# A nanobody against a DUF29 family protein

The target is a DUF29 family protein from Cyanobacteriota.

Target sequence: MTQELVDLRRSIVEGRYTDALAIVDELEGMSRQAILRNIQAFVRILLIHLIKNQLEQQLSNSWAASIRNSIVEIKRLNLKDNKTSYYLDLDEWDSTLEDEFESAIRDASVEVLNGSYSEFQISEMVDREQVIMMARKLLRLTYSHTVKELPAIVSESLTQFPGGEDWKAGRKNSK

Starting nanobody, numbered sequentially along the chain: QVQLQESGGGLVQAGGSLRLSCAASGNIVGLLKLGWYRQAPGKEREFVAAIWTSGTAKYADSVKGRFTISRDNAKNTVYLQMNSLKPEDTAVYYCASFGNIYWGQGTQVTVSS

Predicted starting complex, target first:
């Protein structure tokens, strides 16, 4: 980054404006890639907990918090500094969700169902299409709600997820 | 563990319909993905259809458009509606749990030409 800024300053000072514009484009590309890597990390956390939710048919305060926080952080990263546009638009999530899904399965397998199943067994049991659909439902909320509104809106949406009514009511997953 | 009990098999003429039922009980993982296999005499058991608790369904190509799998999560019961039956659909149909790899005792379906 600092070398690119040095080169940018030099190109402007020397009147090389086509070169300067090329450096600006390169800097924008580098910034975009850094943002997208951070988004991918939170997408992975989101998917891990949606997989756990599906396989155990329950929610906990901990899992709900992980899902809420991931959605909030995704919005913070995805909303550009102009506060009016996004790095990923609503219709651009499929490749990111697909890329992170296998890693999310492996990580979920450590804890889900008390770690009793291999990652290959977990992969066979998961309804991939349903998990991706639920992730997209939550990601859609980031385009219609502010960062301040999102926690409450995500919690309300989660009441319709597996075990969500029991979680809302404070009922434990074991009697 | 998972317990599976099939019912609804029988004799039907080609072009006819049958509905199979499978009453299931057991742990969460054993009930997440349920479905049907079938085995004709002298042939390997083959996949027919599966359904997750979410309602997502998958079918073997040989039955798409003719068979419909559904489930009632309150009763833990899975249904296979078989329409436009053909003699090659003749088999023992087994309810299956994919998470615990269990099969029921099977129910005979015979399609006469």

Nothing here is measured: every structure is computed, and every effect on binding is a judgment drawn from a predicted interface.

## CDR2 and its neighbouring loops

Does mutating the nanobody from T to L at position 53, S to H at 54 and N to Y at 100 weaken binding? Yes, it is predicted to, so the parent, meaning the best design so far, stays unchanged. In the parent, CDR2's S54 hydrogen-bonds to target D127 and rests against Q130, while T53 and CDR3's N100 make little or no contact. Histidine may crowd the serine's place, but the design has no reliable pose to confirm this.

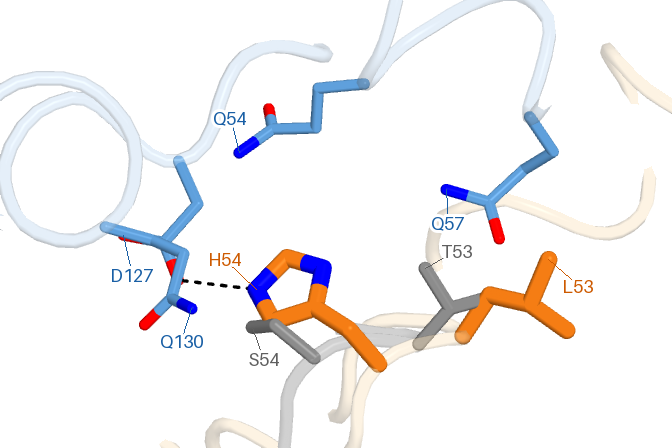
S to H at 54 and T to L at 53 are shown with target Q54, Q57, D127 and Q130, with old side chains gray, new ones orange and target residues blue. These views use one predicted model apiece and draw its polar contacts as dashes; the discussion ignores those that don't recur across predictions.

Is it true that a design with S to A at position 54, K to E at 58 and N to G at 100 binds about as well as the parent? No, it is predicted to bind far worse. Alanine lacks the hydroxyl that reaches target D127. In CDR2, K58 forms a salt bridge with target E129, and glutamate could turn that attraction into repulsion.

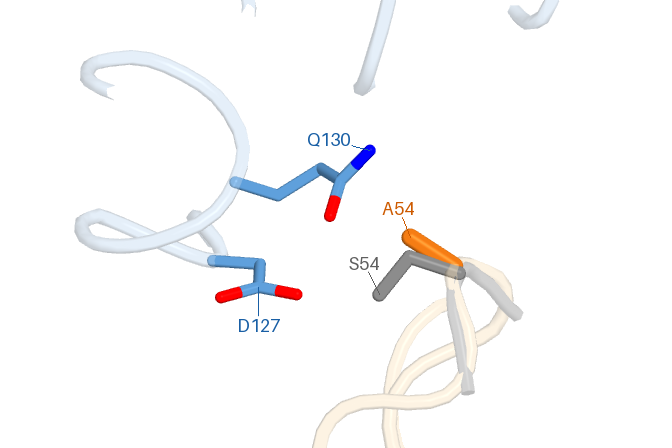
S to A at 54 is overlaid on the parent's pose beside target D127 and Q130.

Should L to G at position 32, S to L at 54 and T to N at 56 go into affinity maturation? No, together they seem to undermine predicted binding severely. Glycine removes the CDR1 side chain that lies against target L55. The other mutations alter both CDR2 hydroxyls bonded to target D127, so several contacts may fail at once.

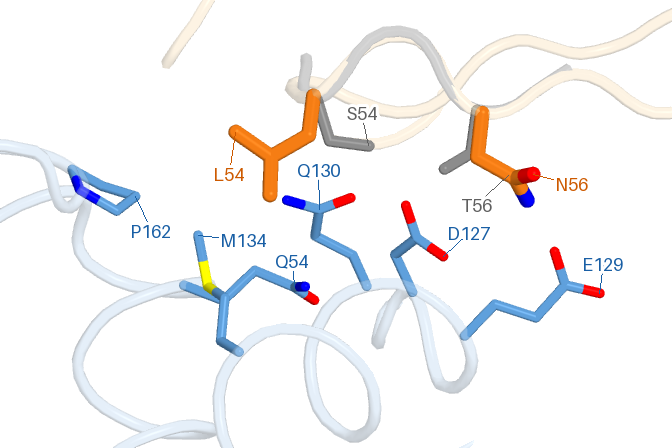
S to L at 54 and T to N at 56 are overlaid on the parent's pose near target D127, E129 and Q130.

Would a design with I to M at position 28, L to D at 32 and S to K at 54 bind the target more or less tightly than the parent? Much less tightly, by prediction. CDR1's I28 only grazes target L55, E56 and Q57, so it has little to lose. More likely, aspartate is a poor partner for the target's nonpolar L55, or lysine is too long to replace serine, despite a charge that complements target D127.

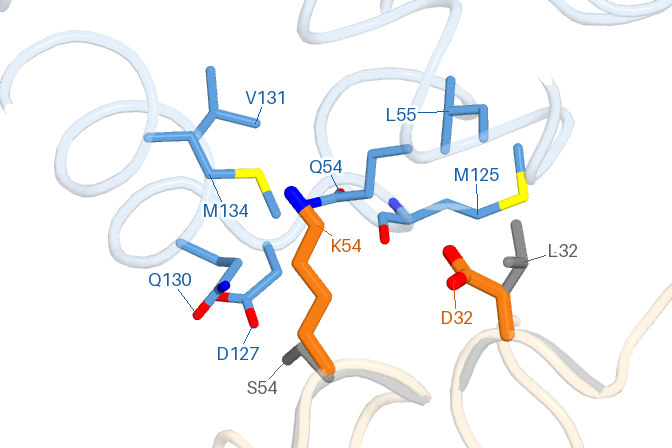
L to D at 32 and S to K at 54 are overlaid on the parent's pose near target L55, D127 and Q130.

## CDR1 and the surrounding contacts

Does K to Q at position 33 weaken binding? Yes, the predicted loss is large. This CDR1 lysine forms a salt bridge with E124 on a target helix. Glutamine is polar but shorter and neutral, and since nothing else changes, the charge and reach of lysine probably matter.

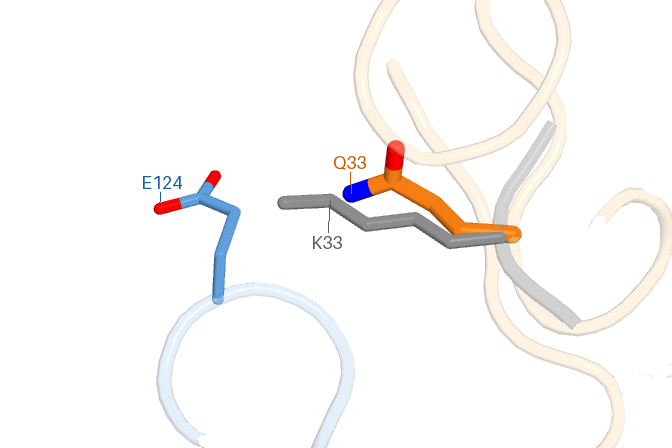
K to Q at 33 is overlaid on the parent's pose beside target E124.

A design with L to T at position 32 and S to P at 54 binds about as well as the parent: true or false? False, its modelled binding is far poorer. Threonine offers target L55 less nonpolar surface. Proline cannot donate a hydrogen bond to target D127 and may also distort CDR2.

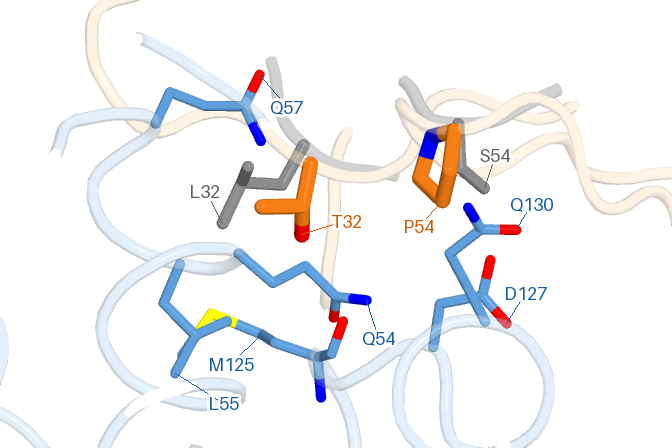
L to T at 32 and S to P at 54 are overlaid on the parent's pose near target L55, D127 and Q130.

Do I to R at position 28, T to M at 53 and G to L at 99 belong in the next round of maturation? Yes, they are predicted to boost binding, and this design becomes the parent. Where I28 only brushed the target, R28 hydrogen-bonds to the backbone of E56 and leans on Q57. CDR3's G99 hardly reached target M125, whereas L99 nestles against both M125 and Y117, surfaces that suit a hydrophobic side chain. M53 just grazes target Q57. The three mutations share the credit.

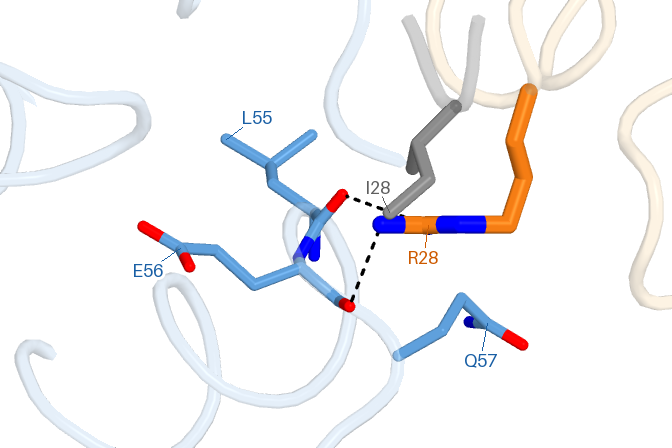
I to R at 28 is shown with target L55, E56 and Q57.

Would a design with S to N at position 54 and T to N at 56 bind better or worse than the new parent? Far worse, the prediction says, with no dependable pose. Both original residues hydrogen-bond to target D127. Asparagine can donate hydrogen bonds too, so polarity alone seems insufficient: the short reach of a hydroxyl may be what fits.

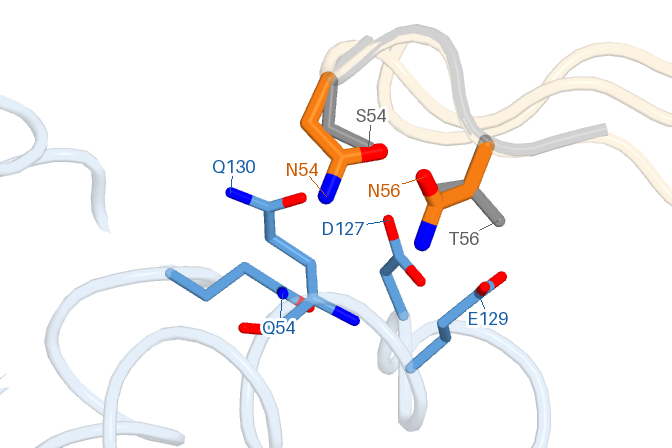
S to N at 54 and T to N at 56 are overlaid on the parent's pose near target D127, E129 and Q130.

Is binding weakened by L to K at position 32 with W to Q at 52? Yes, computed binding falls sharply. CDR2's W52 covers target V126 and D127 and hydrogen-bonds to the backbone of M125. Glutamine gives up that broad ring, while lysine brings a charge toward target L55, and either could explain the loss.

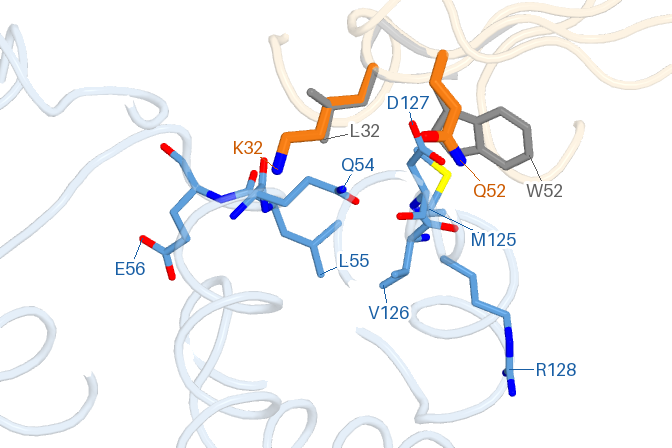
L to K at 32 and W to Q at 52 are overlaid on the parent's pose near target L55, M125, V126 and D127.

Is it true that R to Q at position 28 leaves binding about the same? No, this design is predicted to bind better and becomes the parent. Q28 keeps the hydrogen bond to the target's E56 backbone and the contact with Q57, and the binder's L32 now meets Q57 too. A backbone hydrogen bond needs no charge, which may be why glutamine serves, though such similar contacts do not fully explain the gain.

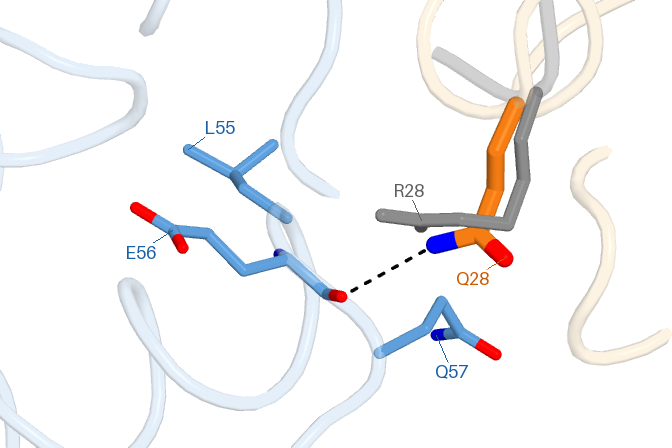
R to Q at 28 is shown with target L55, E56 and Q57.

## CDR3 and the target's hydrophobic patch

Should V to M at position 29, W to R at 52 and L to F at 99 be carried into maturation? No, they are expected to damage binding badly. CDR1's V29 touches target L113, and L99 fits against target Y117 and M125, so larger replacements may crowd this patch. Arginine could pair with target D127 but probably covers V126 less well than tryptophan does.

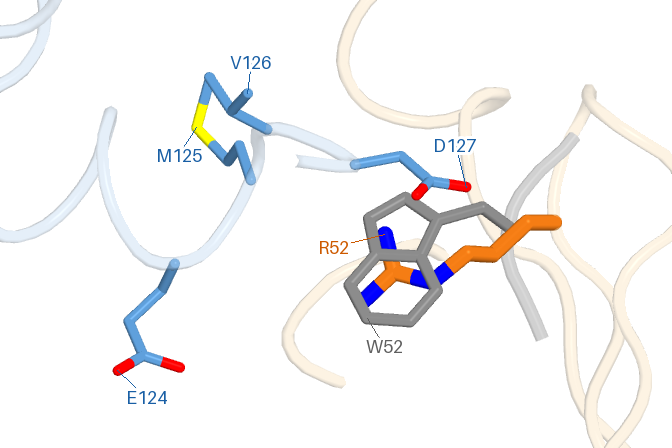
W to R at 52 is shown with target E124, M125, V126 and D127.

Would a design with S to D at position 54 and L to F at 99 bind better or worse than the parent? It is modelled as binding much worse. Aspartate puts a negative charge where serine bonded to the target's negative D127. Phenylalanine stays hydrophobic, but its rigid ring may not fit against target Y117 and M125.

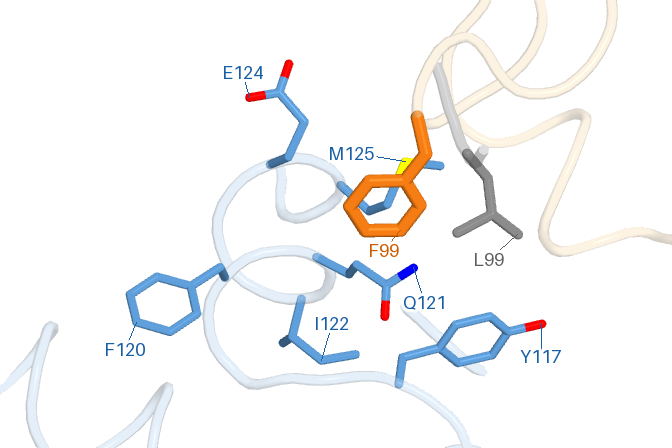
L to F at 99 is overlaid on the parent's pose near target Y117, Q121 and M125.

Do Q to R at position 28, L to I at 32 and L to F at 99 weaken binding? Yes, and by a wide predicted margin. The first mutation undoes the previous gain. Isoleucine branches closer to the backbone than leucine, which may spoil the fit against target L55 and Q57, and the ring at 99 is again a suspect.

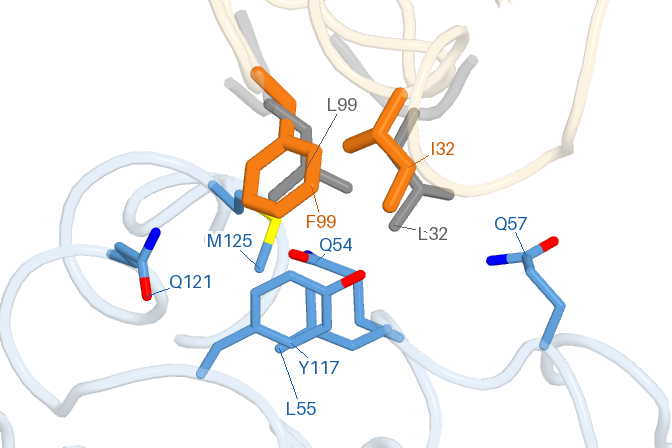
L to F at 99 and L to I at 32 are shown with target L55, Q57, Y117 and M125.

True or false: V to N at position 29, L to I at 32 and L to F at 99 give binding much like the parent's? False, the prediction is far worse. Asparagine replaces a nonpolar contact on target L113 with a polar group. Every design with F99 fares poorly, which suggests a steric cost, although that mutation never appears alone.

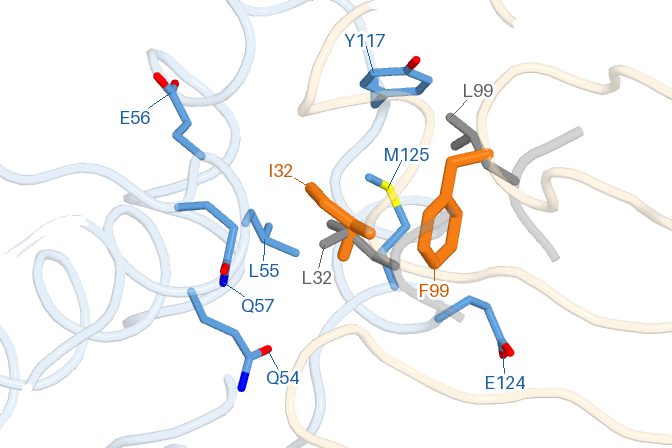
L to F at 99 and L to I at 32 are shown with target L55, E56, Q57, Y117 and M125.

Are V to Y at position 29, K to N at 33 and F to N at 98 worth taking into maturation? No, predicted binding drops steeply. In this parent, K33 holds target E124 through both a salt bridge and a backbone hydrogen bond, and lies against M125. Losing it could suffice, as the earlier glutamine suggests. Tyrosine may also crowd target L113, while CDR3's F98 only skims target E124 and M125.

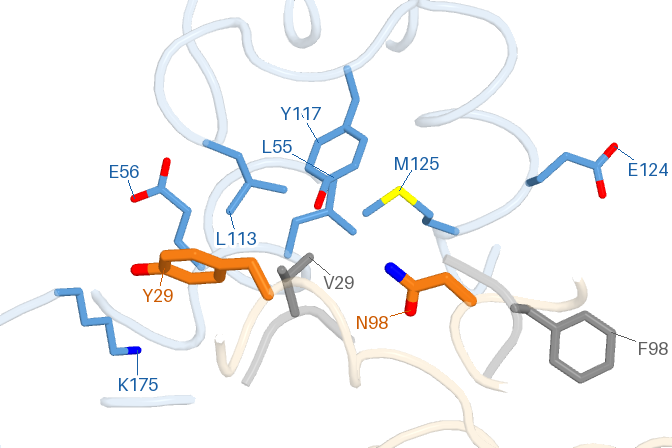
V to Y at 29 and F to N at 98 are shown with target L113, Y117, E124 and M125.

## CDR2 at the V126 and D127 loop

Would a design with W to F at position 52 and M to L at 53 bind better or worse than the parent? Better, according to the prediction, and it takes over as parent. F52 still covers target V126 and D127 but loses the hydrogen bond to the M125 backbone, so that bond appears dispensable. L53 rests on target Q57, as M53 did in the parent. Elsewhere, V29 gains contact with target Y117, and L32 loses target Q57. The smaller ring may let the loops settle better, but the two mutations cannot be separated.

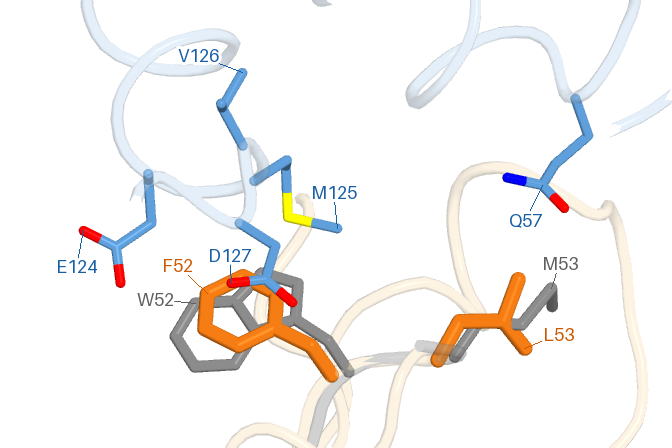
W to F at 52 and M to L at 53 are shown with target Q57, M125, V126 and D127.

Does F to M at position 52 weaken binding? Yes, greatly in the model, which finds no convincing pose. Methionine is hydrophobic but flexible, with no flat face to lay over target V126 and D127. Together with the glutamine and arginine designs, this points to a need for an aromatic ring.

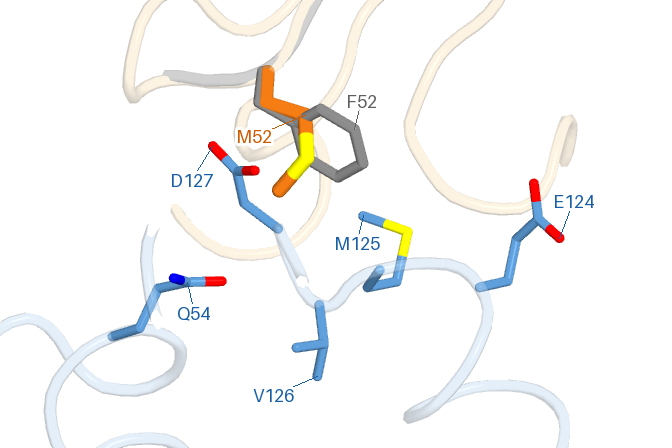
F to M at 52 is overlaid on the parent's pose near target M125, V126 and D127.

Is it true that a design with T to Y at position 56 binds about as well as the parent? No, it is expected to bind far worse. T56 sits against target D127 and hydrogen-bonds to it. Tyrosine also has a hydroxyl, but carries it beyond a large ring, probably too far out to keep that bond.

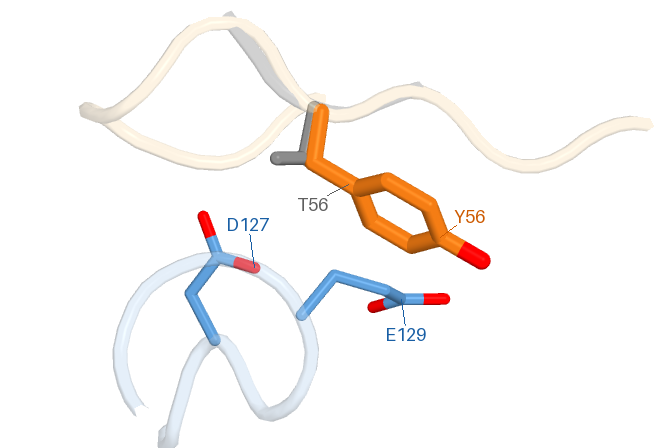
T to Y at 56 is overlaid on the parent's pose beside target D127 and E129.

## What the target wants

The best design carries I to Q at position 28, W to F at 52, T to L at 53 and G to L at 99. It is predicted to bind far better than the starting nanobody, with moderate confidence in the interface.

Final sequence: QVQLQESGGGLVQAGGSLRLSCAASGNQVGLLKLGWYRQAPGKEREFVAAIFLSGTAKYADSVKGRFTISRDNAKNTVYLQMNSLKPEDTAVYYCASFLNIYWGQGTQVTVSS

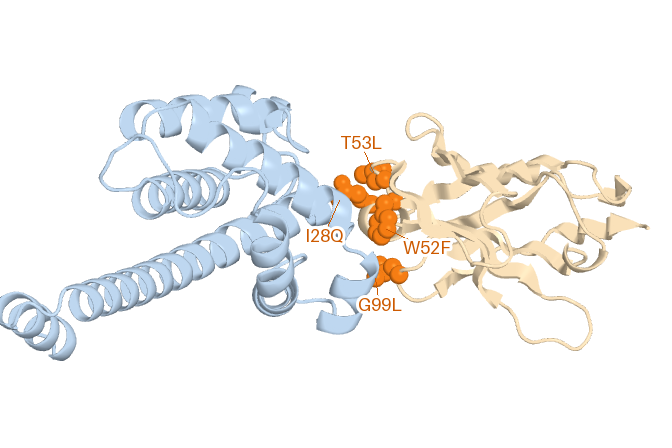
The final complex shows the target in pale blue, the binder in pale orange and side chains that differ from the start as orange spheres.

The predictions favor a positively charged K33 opposite target E124, an aromatic ring at 52 over target V126 and D127, and small hydroxyl side chains at 54 and 56 bonded to D127. Single mutations support the choices at 33, 52 and 56, while the case for S54 rests on combinations.

Around this core, they favor medium-sized nonpolar binder residues: V29 on target L113 and Y117, L32 on L55, L53 on Q57, and L99 on Y117 and M125. At the edges, a neutral Q28 bonds to the target's E56 backbone, and N100 bonds to target Q121.

The modelled results argue against neutralizing position 33, removing the ring at 52 or enlarging 56. Less certainly, they discourage replacing S54, putting polar groups at 29 or 32, and adding a bulky ring at 99.